Q: The target is a transglycosylase SLT domain-containing protein from Alphaproteobacteria: MKRAVLSAVAGLASLFLTATAQAKIPGITPTTIRDCILAAAKVYREPPAVLLILLNVEGGTLGAVSENSNATVDIGPMQVNQIWIPAVAAHWHASRQATFLALRDNFCANVEAGAWILRQGLDEANGDLWGGVAFYHSHTPEYQRRYLLAVLKQALRLEQSARQPAAGARESSITADTTSNGSGG

The starting design is a 67-residue minibinder: MSSFSRLSPEEDKKLQKLMEELEDNPDGFEEFMKALRNIDLDDFDFDVDDFFRDDDDDDDDDRRRRR

Where do they meet?

A: The binder's first two helices cover a largely hydrophobic surface around target W130, L149 and L152. Its N-terminal loop lies by target V57 and H137, and a loop after helix 2 reaches target I33 and L52. Every structure here is computed, and every effect on binding is a prediction drawn from the modelled interface, not a measurement.

Q: What does D62W do to the binder?

A: D62, in helix 3, has no stable target partner. The substitution is predicted to be strongly deleterious. Tryptophan grazes target V57 and A150, the binder shifts, and its F4 loses target V57, H137 and R146. The new ring may compete for F4's site.

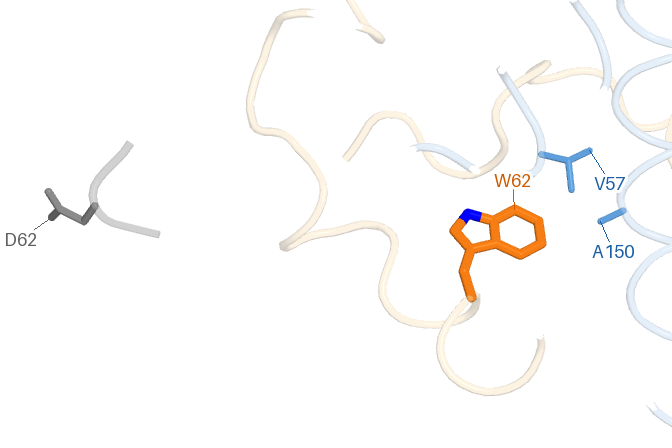
D62W near target V57 and A150, with the old binder overlaid on the new pose (old side chain gray, new orange, target blue). The close-ups each come from a single predicted structure, whose polar contacts are dashed; a bond that most other predictions lack is treated as absent in the text.

Q: And E23L?

A: E23, in helix 1, forms a salt bridge with target R145. Leucine is predicted to be strongly deleterious, leaving no reliable placement for the binder. The charge pair probably helps position the helix.

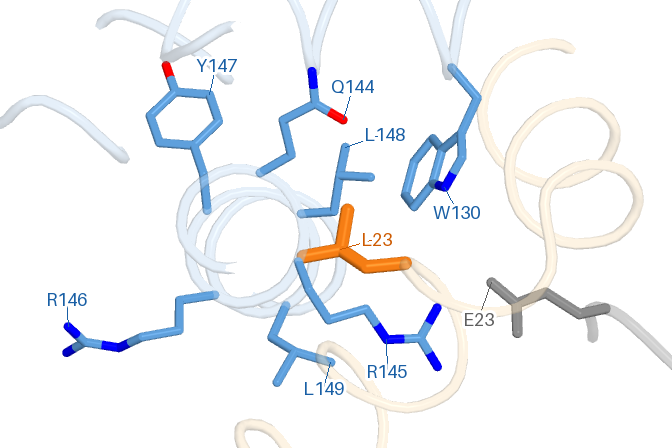
E23L overlaid on the earlier pose, near target W130, R145 and L148.

Q: What about L15Y with F44L?

A: L15, in helix 1, rests against target L149, L152 and K153, and loop residue F44 against target L158. The pair is predicted to be beneficial, so this mutant becomes the incumbent, the design to build on and compare against. In a shifted pose, Y15 keeps leucine's partners and adds target L156, while L44 meets target A162. Tyrosine's longer reach may help, but the two effects cannot be separated.

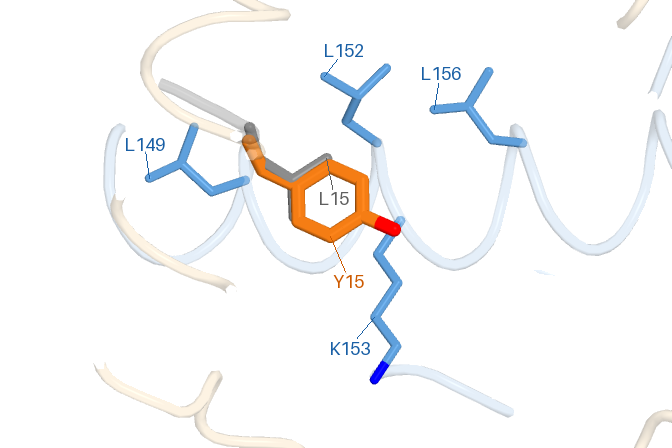
L15Y among target L149, L152, K153 and L156.

Q: How does F4L with Y15I fare?

A: F4, in the N-terminal loop, now contacts target E58, and Y15 has those four partners. A strongly deleterious effect is predicted. No dependable pose emerges; perhaps a smaller aliphatic side chain cannot replace the ring at one or both sites.

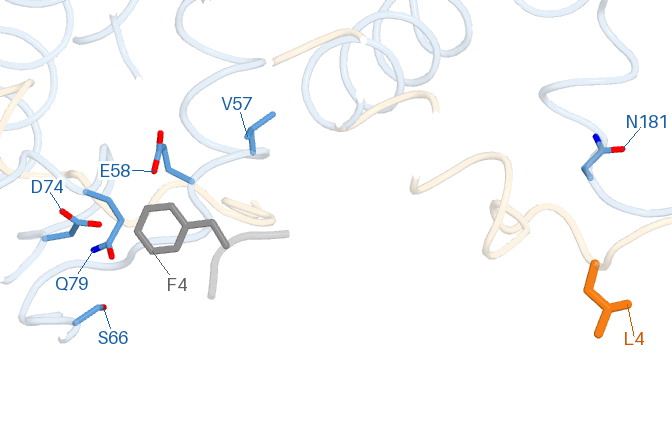
F4L overlaid on the earlier pose, near target V57, E58 and Q79.

Q: And E21P?

A: E21, in helix 1, only brushes target T175. Proline is predicted to be strongly deleterious. It makes no lasting contact, the pose moves, and binder L22 leaves target L152. Lacking a backbone NH, proline probably distorts the helix.

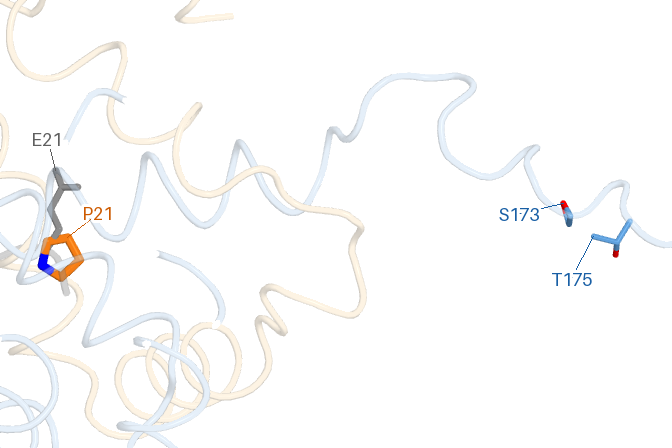
E21P near target S173 and T175.

Q: What happens with R6V and D43E?

A: Both sit in loops, R6 grazing target R146 and D43 lacking a regular partner. The mutant is predicted to be deleterious. Contacts at those positions stay much the same, but binder D12 loses a salt bridge to target R146, and binder L36 loses target I53. The local contacts do not explain why.

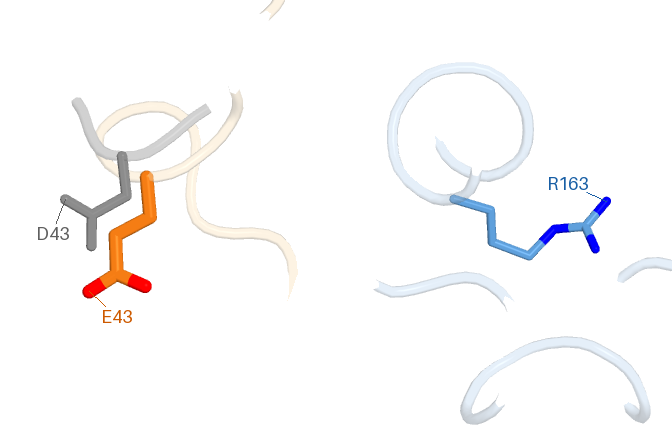
D43E near target R163.

Q: And F32I with D49E?

A: F32, in helix 2, lies against target L152, A155, L156, E159 and I174, while loop residue D49 skims target I33. Together the substitutions are predicted to be deleterious. The pose shifts and E49 settles against I33, but I32 retains only a glancing contact with L152, and binder Y15 loses L156. Removing the broad ring is a plausible cause, though it is not isolated.

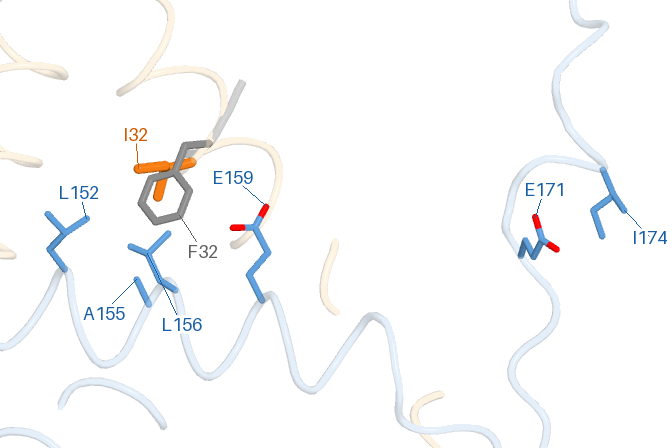
F32I beside target L152, A155, L156 and E159.

Q: What about F51Y?

A: Loop residue F51 contacts target L52, N56, R157 and L158, with backbone hydrogen bonds to N56 and R157. Tyrosine is predicted to be beneficial, and it joins L15Y and F44L in the incumbent. Y51 keeps only N56, but the pose adjusts: binder M1 gains target Y136, binder L41 gains target L38, and binder D42 pairs with target R34, although the D12 salt bridge goes. The hydroxyl may favor a less buried position, rearranging the loop.

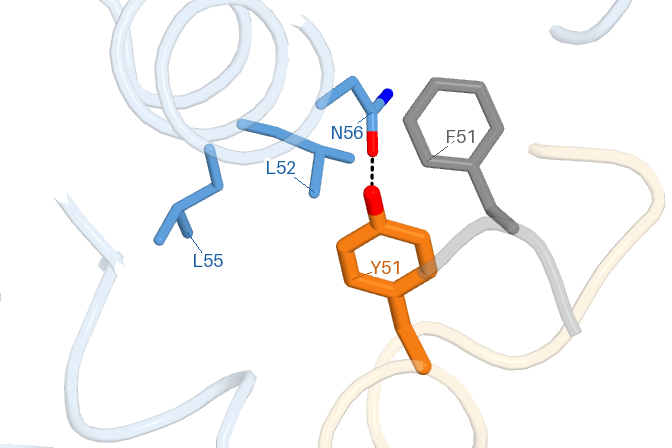
F51Y near target L52, L55 and N56, with the old binder overlaid on the new pose.

Q: What does E31K do?

A: E31, in helix 2, makes no persistent target contact. Reversing its charge is predicted to be neutral, so the incumbent stays. Lysine finds no partner either, which likely explains the tolerance.

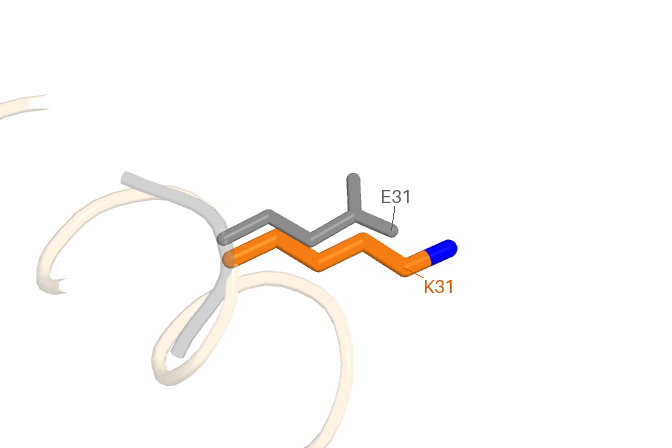
E31K, with no target residue close enough to draw.

Q: And R65F?

A: R65, in helix 3, is also off the interface. The prediction is neutral, and the substitution is not kept. Phenylalanine apparently has no target surface to settle on.

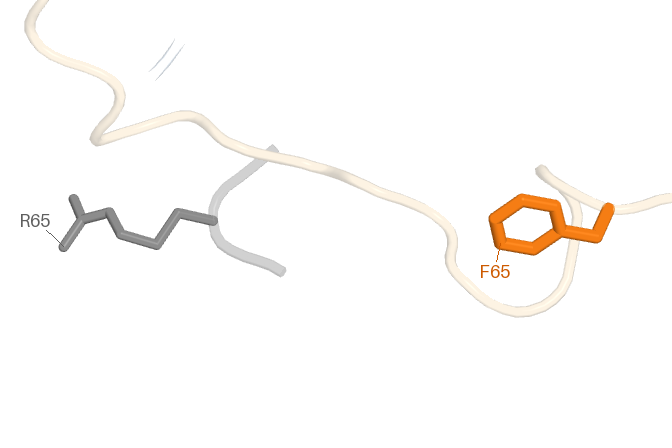
R65F, with the old binder overlaid on the new pose and no target residue nearby.

Q: How about S3V with L7F?

A: In the N-terminal loop, S3 hydrogen-bonds to target Q79, and L7 sits against target L149, A150 and K153. This mutant is predicted to be deleterious. F7 keeps the same partners, but V3 merely brushes target V57. As the pose shifts, binder M1 loses target D74 and Y136, and binder S2 loses a hydrogen bond to target N68. Losing serine's hydroxyl may loosen the terminus, though the bulkier F7 could contribute.

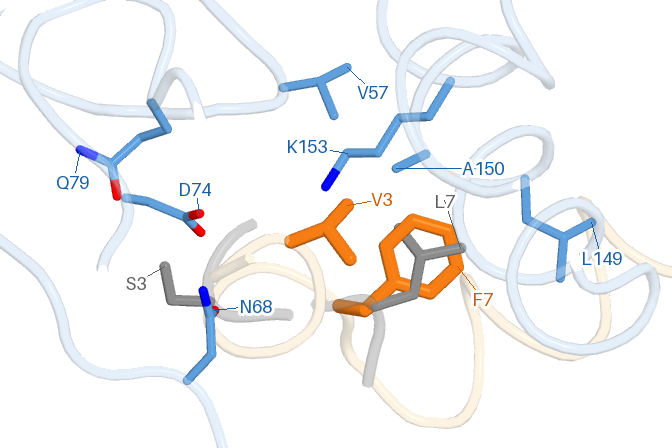
L7F and S3V with target V57, Q79, L149, A150 and K153.

Q: And S3V with N38A?

A: S3 has its bond to target Q79, while N38, in helix 2, has no consistent partner. The combination is predicted to be strongly deleterious, and the binder cannot be placed with confidence. Suspicion falls on S3V, common to both mutants, but it never appears alone.

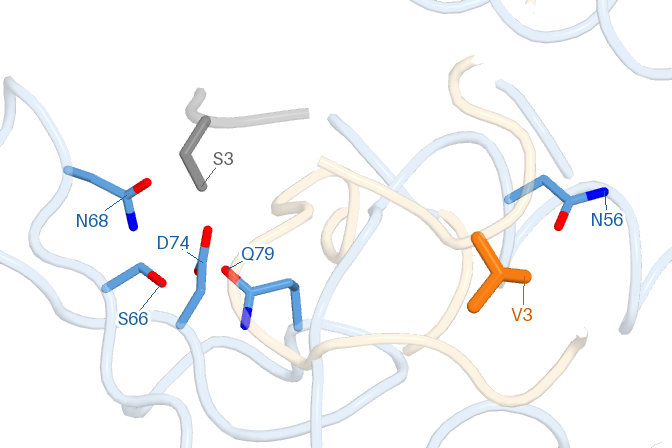
S3V overlaid on the earlier pose, near target N68, D74 and Q79.

Q: What about Q16W?

A: Q16, in helix 1, lightly touches target R145 and L149. Tryptophan is predicted to be neutral and is not carried forward. It packs more fully against both, but binder S2 loses a bond to target N68 and binder F4 loses target E58, so gains and losses may cancel.

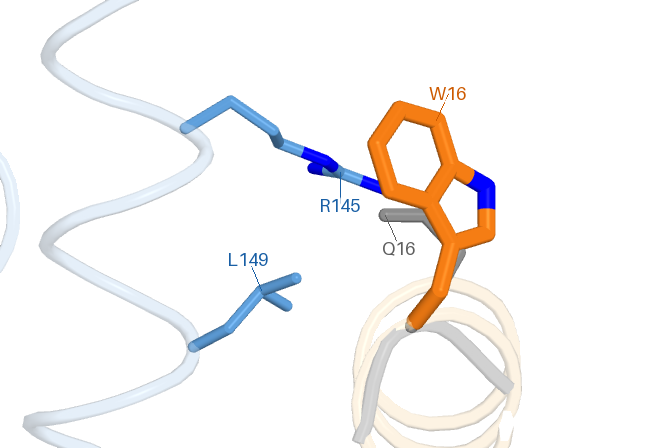
Q16W beside target R145 and L149.

Q: And D45E?

A: Loop residue D45 rests on target S161, hydrogen-bonding through both backbone and side chain. The predicted effect is neutral, leaving the incumbent in place. E45 holds none of these contacts, suggesting that they are dispensable.

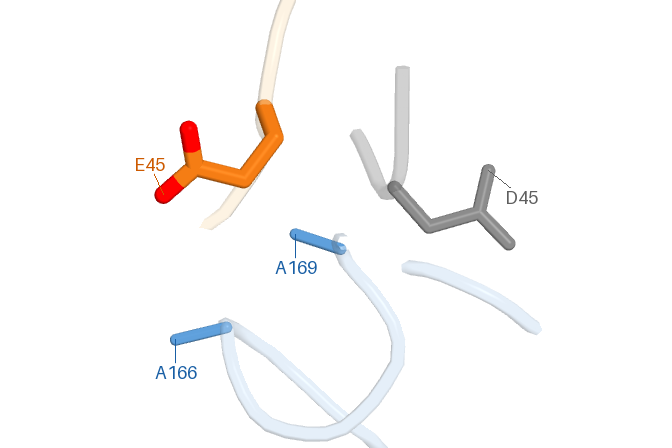
D45E near target A166 and A169, with the old binder overlaid on the new pose.

Q: How does F29E fare?

A: F29, in helix 2, leans on target W130. Glutamate is predicted to be strongly deleterious, with no trustworthy pose. A carboxylate is costly to bury and probably cannot replace the aromatic packing.

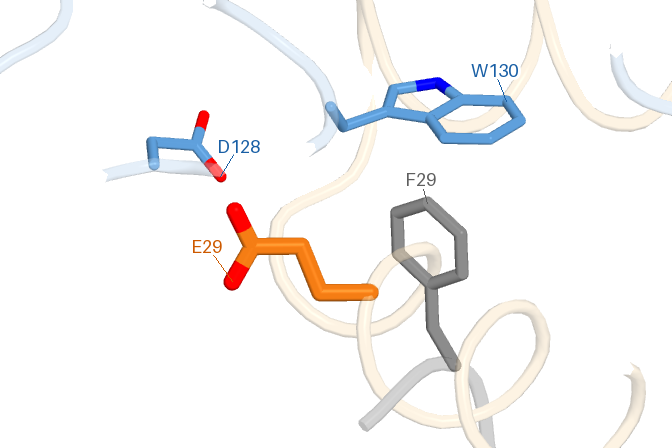
F29E overlaid on the earlier pose, near target D128 and W130.

Q: And D42N with D62W?

A: Loop residue D42 forms the salt bridge with target R34, while D62 has no stable partner. The pair is predicted to be strongly deleterious. The binder adopts a different pose, with N42 grazing target P47 and L129, and W62 lodged against target V57, R146, Y147 and A150. That is binder F4's site, again suggesting competition, and the lost charge pair may add to the cost.

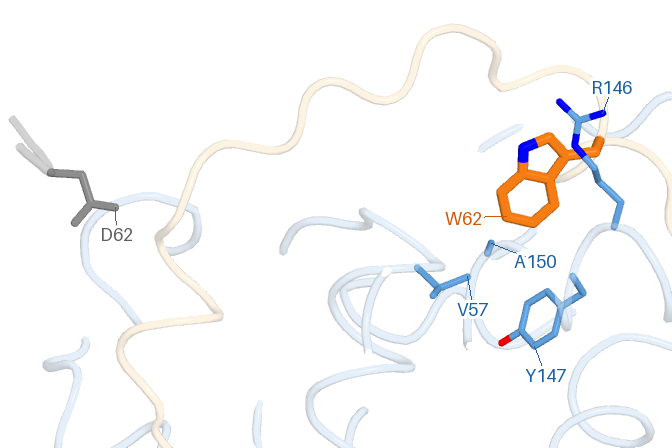
D62W against target V57, R146, Y147 and A150, with the old binder overlaid on the new pose.

Q: Which design comes out best overall?

A: The incumbent carrying L15Y, F44L and F51Y, which has a confidently modelled interface and is predicted to improve on the start: MSSFSRLSPEEDKKYQKLMEELEDNPDGFEEFMKALRNIDLDDLDFDVDDYFRDDDDDDDDDRRRRR

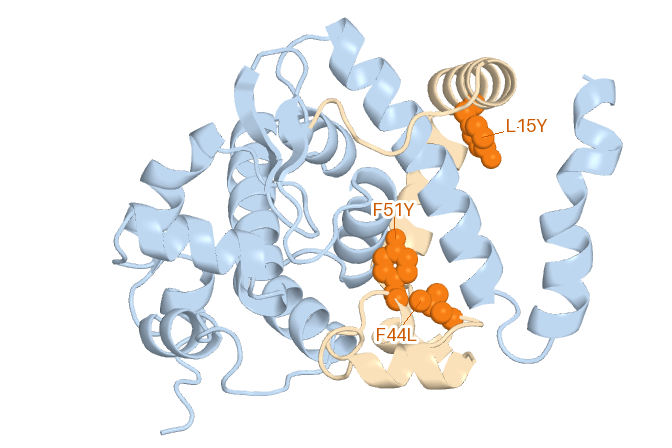
The final complex, with the target pale blue, the binder pale orange and the substituted side chains as orange spheres.

Q: So what does this target want from a binder?

A: The predictions favor a hydrophobic helical face, with binder Y15, M19, F29, F32 and M33 covering target W130 and the helix around L152. Aromatic rings appear to suit positions 15, 29 and 32, although only 29 is changed alone. At the edges, they favor an acid at binder position 23 for target R145, and possibly at 42 for target R34. In the binder's loops they favor tyrosine at 51 and, judging from paired substitutions, phenylalanine at 4 and a small hydrogen-bonding residue at 3, with leucine acceptable at 44.

They argue against proline within helix 1, an acid facing target W130, and tryptophan at binder position 62. Extra packing alone, as at binder position 16, need not improve predicted binding.